A minibinder against a bacterial pectinesterase

Our starting design is a helical minibinder of 63 residues that sits mostly against surface loops of its target, a bacterial pectinesterase. All the structures and binding effects described here are computed predictions, not laboratory measurements.

Target sequence: MNTLTVDQSGKGHYCSIQEALDAVPYAEQAMIIIEQGVYHEKLFCDKRNVHLVGRGEVVISNSDGAKEKIDVLPKRGTFRSYTAFFSGEFLRMEHVTIQNNAGAGSEAGQGVALYLDVDCSYLTDVRLLGCQDTLFVAPLPEREREANGFYGPRCFAKRKLNTLFFDQGYIQGDVDFIFGGADALFRHTEICSSATGFVTAPSTCKKDIGLVFDHCTFTAKESVPPESVYLMRPWREEGKAAFLSCTLGDHINKKLRIDWPGHEGLGEGTLSCHQCHYTDQGRTDKAFELSSIQAISLLDAIEQRCKVFHQSLYGDV

Starting design: MDVDYDNMRRSLEGSAALRAKLADFLKEVFGDDSITPDNVVETLFERYKALSEDDVRQFLRAL

Folding the sequences together gives this model.
């Protein structure tokens, strides 16, 4: 396994993260150790097997919003707005913050902090900061709803099932800030709303599991009004999100789910809960409640899909 | 490479912007000044048949 070091002081192999990523041999596994600092970079990585490890406070920051005109297209678009893009077969990332500073969606449009189109990802102690569309977990939907809607590095990609295990982290945003079609398990993670909006917008394929939040805490910035945030509005008709043993702040609307504008009543998207509580207002609506058997089965399925208990990826090389 | 060629053709047919960018790119890659946005889909899929993985990666990264 190649180990590369990034240090803005010049003491490492590279001063920039992108230089280290570019130096990774495509066919080999590489570890990149990133020394503390604020890295003003827009990252592109299509290497097959990469492990990023932050030391101290590491912040990767860029400010690309979807509304900016940068070429012949009317605007940059969502899928070119990323601060960091990863594709490939395996990604492990630890102890970093990834930030899109473009600002509120009303001004800047969508601003992706992390764009994942990796077969299997493990993220531990990762912080994602943005407003609209903070975390995208590919695949893209089969069809776009508007011309050039998927313009970006994966517009030609085969739509494949990806998995993500996101553990002991933090995700901040306001509108649709966790979206996409992957099977993803979020665990022991704080999900923080910075304004009125929607936490998830899954585009799950019919046969897939979707987004599962286990022992997560849903919080809000002080300015966020009560009941101003929905847990879900499905980006496609089959979108799925499940919330298991989660704690919900009072900003979470008691309806939990709302339809996408223009697609009211057309979808079969599924929101599921099991043993979720509001911090000081009791349990979620029983209409969404899974049985204990259903919840155990779902948790077992997503854990197996995301390979949570297969330590070979953590210790091999 | 994980490009879906049916998806690629469909995306190109639906996007004048993608066709324009791809035409410019293929002119350089193949050294073929006859390539235009209007003929790029046919030229790629019927005449050249494919791009190398490295060329596809370069094109997509530049989008």

The binder's M8, S11 and L12 in helix 1, and F59 and L60 in helix 4, gather around the target's F156. Near the binder's N-terminus, D2 and D4 hydrogen-bond backbone to backbone with target K158 and F156. From helix 2, A17 and L18 rest on target L73 and Y151, while in helix 4, R57 and R61 form salt bridges with target D46 and D22. Every substitution is made in the binder, and each step is compared with the running best, initially this design.

We begin with R10→A, S15→T and F59→D, which come out far behind in the prediction. Originally, R10 lies against target R143, S15 hydrogen-bonds to target N148, and F59 touches target F156. The variant cannot be placed reliably, so its contacts are unknown. Putting a charge in the nonpolar cluster is a plausible cost, though any of the three substitutions could contribute.

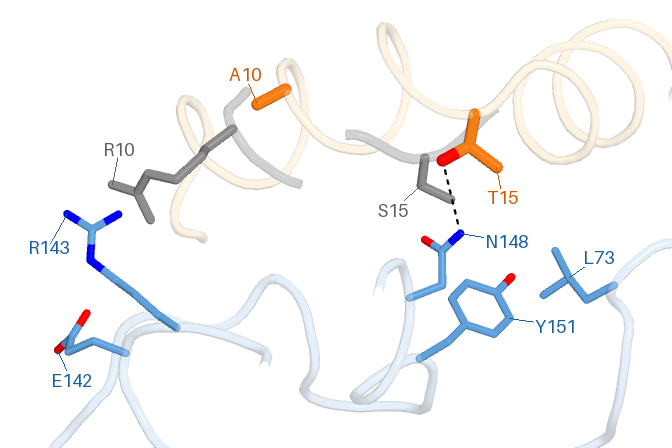
S15→T and R10→A near target R143 and N148, with old side chains gray, new ones orange and target residues blue. Here and below, any dashes link polar atoms that lie close in one sampled model; the text goes by what most predictions agree on, which may be fewer bonds.

Step two pairs N7→R with L18→H, and computed binding is essentially unchanged. N7 hydrogen-bonds to the backbone of target C155 and A157. The longer arginine instead reaches target E142, making a salt bridge and a hydrogen bond to its backbone, but also approaches the target's positive R159. H18 keeps the contact with target Y151 and adds target N148 and F156. Elsewhere, binder R57 loses its salt bridge, so gains and losses may cancel. Neither substitution is kept.

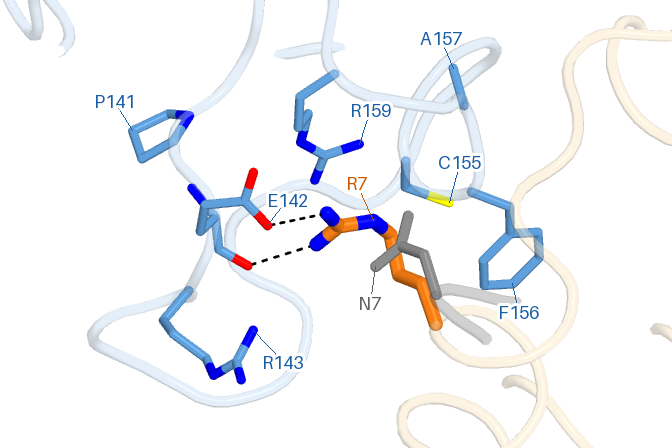
N7→R with target E142, C155, A157 and R159.

With A17→P and L18→H, the modelled interface deteriorates sharply. The two positions still touch target L73 and Y151 respectively, but binder F59 and L60 lose their hold on target F156. Proline lacks a backbone amide hydrogen and restricts the chain, so it may shift helix 2 and the packing around it.

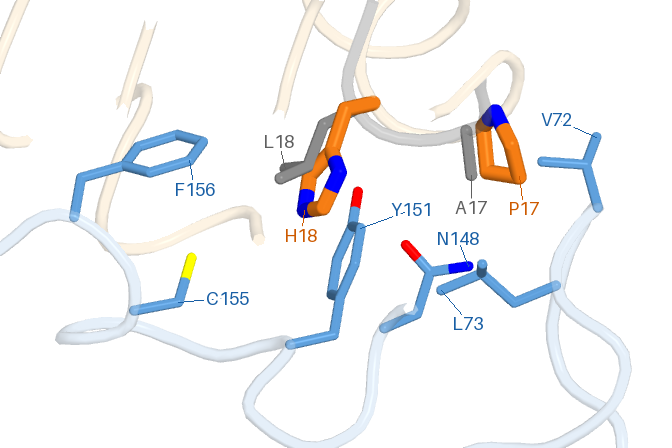
L18→H and A17→P beside target L73, Y151 and F156.

Next, Y5→F and M8→F, both in helix 1, are predicted to weaken binding greatly. Position 5 has no consistent contact with the target in either form. F8 still meets target F156, but binder L12 and F59 no longer do. Perhaps a rigid ring crowds a cluster that accommodates flexible methionine.

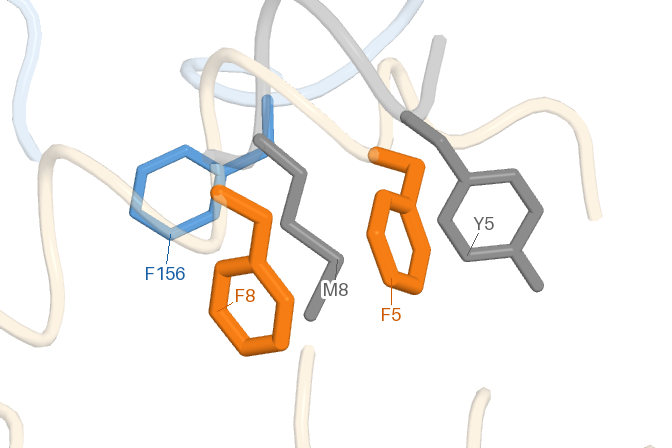
M8→F and Y5→F with target F156.

V3→I with L18→H comes out about level in the prediction. Isoleucine settles against target F156, which valine only grazes, and H18 adds a hydrogen bond to target N148 while staying on Y151. Possibly offsetting this, binder F59 leaves target F156 and binder R57 loses its salt bridge. The starting design remains the running best.

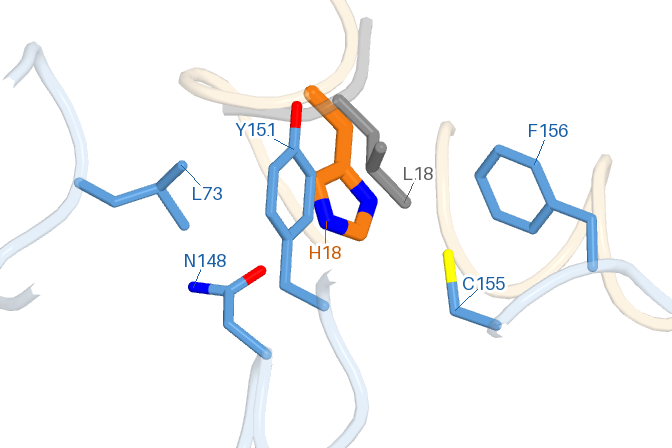
L18→H among target N148, Y151 and F156.

Step six combines S15→T, L18→F and R57→Q, and computed binding goes down steeply. The original residues engage target N148, Y151 and D46, respectively, and no dependable arrangement emerges for their replacements. Glutamine cannot make arginine's salt bridge and the other two add bulk, but we cannot separate these effects.

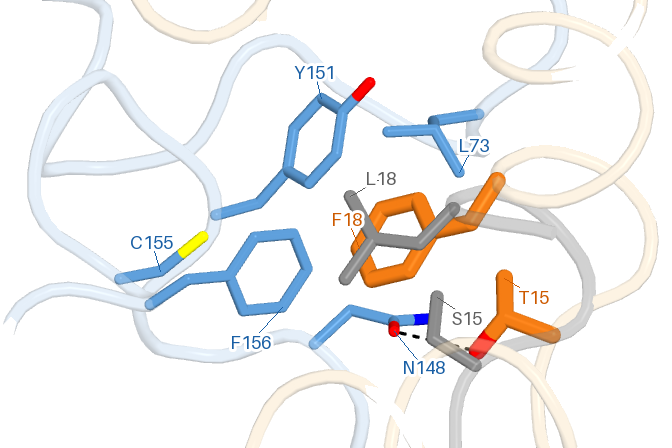
L18→F and S15→T near target N148 and Y151.

D4→Q, A17→V and L63→A also fall far behind in the prediction, again with no trustworthy placement. Beforehand, D4 lies against target K158 and A17 against target L73. The terminal L63 rests on target Y151 and G152, its backbone hydrogen-bonded to target R80. Alanine would offer much less surface there, and glutamine removes a negative charge near a lysine, so either could matter.

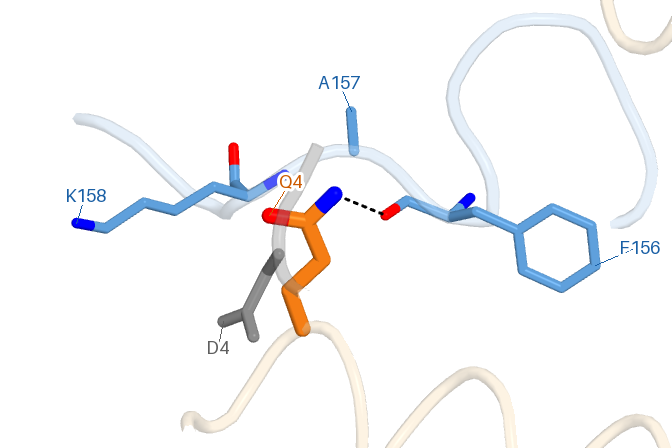
D4→Q alongside target F156, A157 and K158.

With R10→L, A17→V and L60→R, the modelled interface deteriorates. L10 gives up the contact with target R143, while V17 touches target V72 as well as L73. Position 60 stays on target P153 but leaves F156 and brings a positive charge close to target R154. That repulsion, with the lost nonpolar contact, is a reasonable explanation.

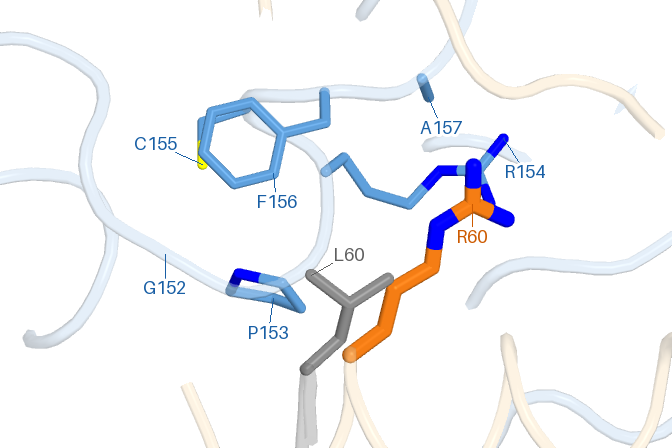
L60→R with target P153, R154 and F156.

Step nine, V3→L with L63→F, is predicted to weaken binding. Both new side chains reach target F156, and F63 keeps its packing against target Y151 and G152. However, its backbone hydrogen bond to target R80 disappears, as does the salt bridge from binder D2 to target R154. Extra packing apparently does not repay what is lost.

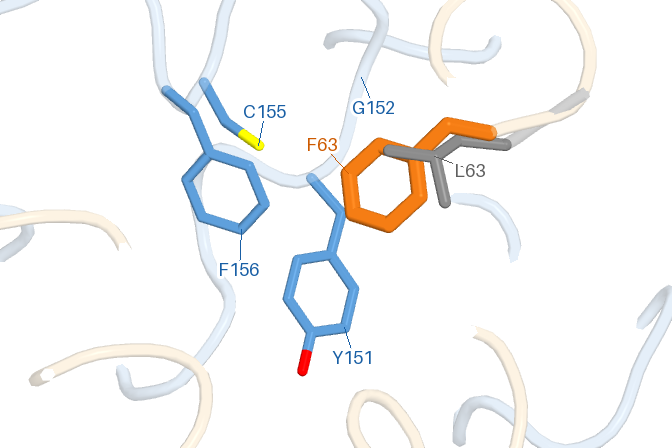
L63→F against target Y151, G152, C155 and F156.

Now take N7→R, L18→H and F59→Y: computed binding goes up by a wide margin, and all three are carried into a new running best. R7 again trades asparagine's hydrogen bonds for the pairing with target E142. H18 touches target F156 as well as Y151, Y59 sits on F156 as phenylalanine did, and binder L63 now reaches it too.

This variant differs from step two only by F59→Y, so the tyrosine makes the difference, at least alongside R7 and H18. Tyrosine preserves the aromatic ring and adds a hydroxyl, but no hydrogen bond from it to the target appears. The contacts leave the size of the gain unexplained.

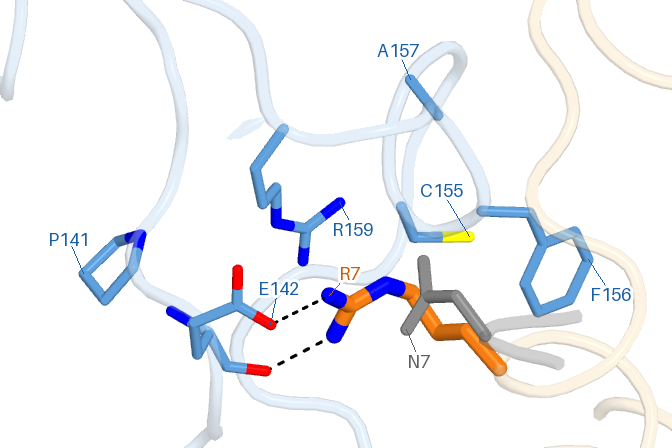
N7→R near target E142, F156 and R159.

Against this new running best, R10→A with L60→V comes out behind in the prediction. Alanine removes a positive charge near target R143 but makes no lasting contact itself. V60 rests on target P153, where leucine was only brushing P153 and F156, and binder L63 slips off target F156. Any relief from repulsion seems too small to offset the altered packing.

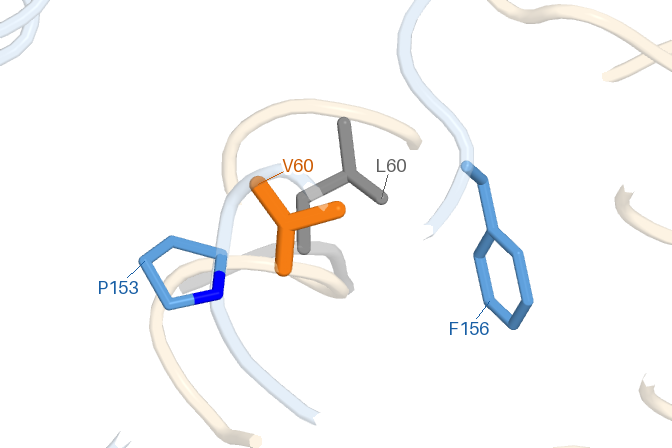
L60→V beside target P153 and F156.

K21→R, L60→Q and L63→V together send computed binding far down. R21, in helix 2, gains a salt bridge to target D71 and a hydrogen bond to target Y151, though it nears the target's R80. Q60 hydrogen-bonds to target R154. Both positions had only glancing contacts before. Meanwhile V63 loses leucine's contact with target F156 and its backbone bond to R80, which may outweigh the new polar interactions.

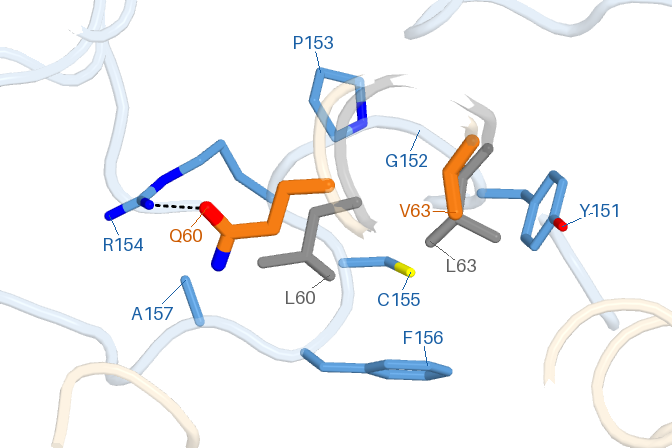
L63→V and L60→Q among target Y151, P153, R154 and F156.

Step thirteen brings D4→Q, L60→N and L63→S, and the modelled interface deteriorates severely, leaving the binder's position uncertain. D4 had been lying on target K158, and L63 on target Y151, G152 and F156. Two small polar residues are probably poor replacements for leucines beside this nonpolar surface, although the change at position 4 may share the blame.

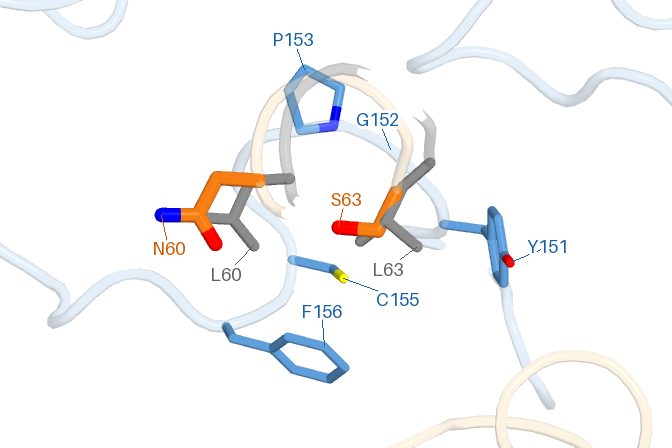
L63→S and L60→N, laid onto the earlier design's pose, near target Y151, P153 and F156.

With V3→I and S11→I, the modelled interface improves, and both join the running best. Position 3 still only skims target F156 and K158. Position 11 stays on F156, now offering the ring a larger, nonpolar side chain in place of a small hydroxyl-bearing one. Along the same helix, R7 gains a hydrogen bond to the backbone of target A157, and R10 gains packing on target R143 and a salt bridge to target E144. I11 seems the likelier contributor, but it is not tested alone.

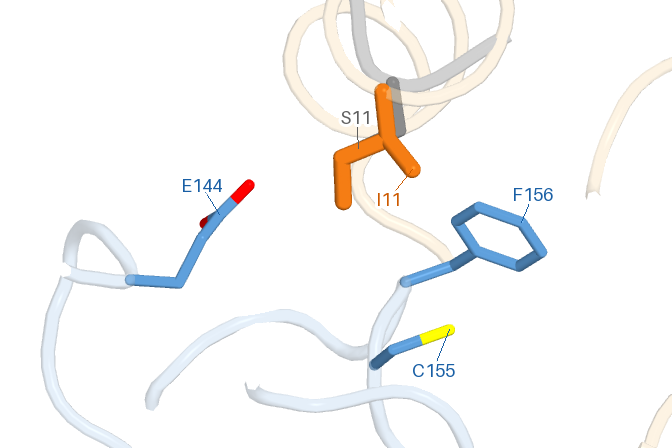
S11→I with target E144, C155 and F156.

R7→N, M8→F and H18→L are predicted to weaken binding greatly. N7 loses arginine's bonds to target E142 and A157 and makes only faint contact. L18 touches target L73, N148 and Y151, but leaves F156. F8 remains on target F156 while binder L63 comes off it. The two reversions and crowding by the new ring could all play a part, and the running best stands.

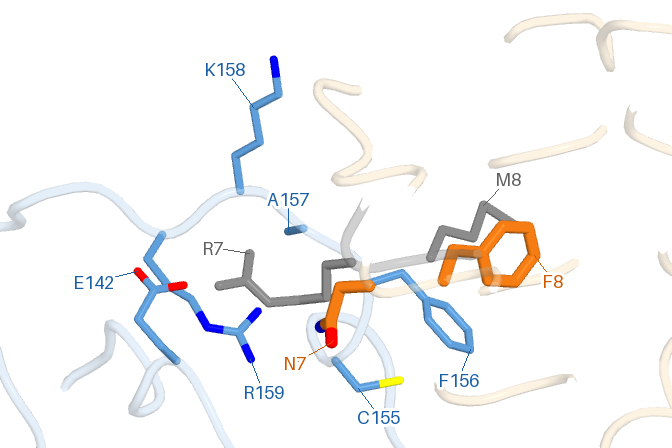
R7→N and M8→F near target E142, F156 and R159.

The best design overall therefore carries V3→I, N7→R, S11→I, L18→H and F59→Y. It comes out far ahead of the start in the prediction, with a confidently modelled interface.

Final design: MDIDYDRMRRILEGSAAHRAKLADFLKEVFGDDSITPDNVVETLFERYKALSEDDVRQYLRAL

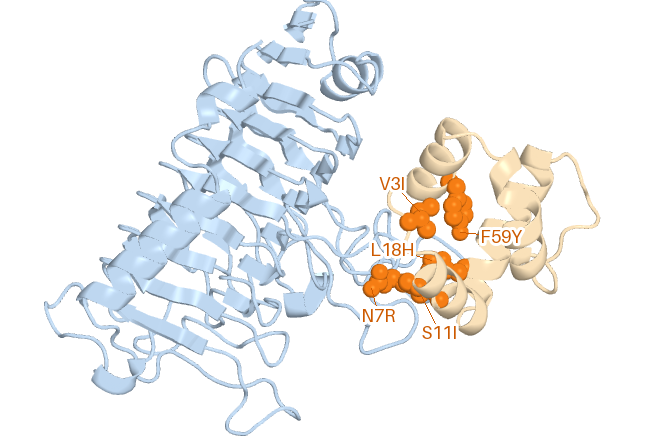
The whole final complex, with the target pale blue, the binder pale orange and side chains that differ from the start as orange spheres.

So what does this target want? The predictions favor a largely nonpolar cradle around its F156, built from the binder's M8, I11, Y59, L60 and L63, with H18 spanning target F156 and Y151. Tyrosine at 59 has the clearest support, in the company of R7 and H18. Around that center, the favored design has D2 and D4 pairing with the target's backbone, D2 also meeting target R154, and arginines at 7, 10 and 61 facing target E142, E144 and D22.

The predictions disfavor variants with aspartate at binder position 59, phenylalanine at 8, proline at 17, or any of the tested replacements for the leucines at 60 and 63. Each of those warnings comes from combined substitutions, but together they suggest avoiding new contacts that come at the expense of the packing around target F156 or the terminal backbone bond to target R80.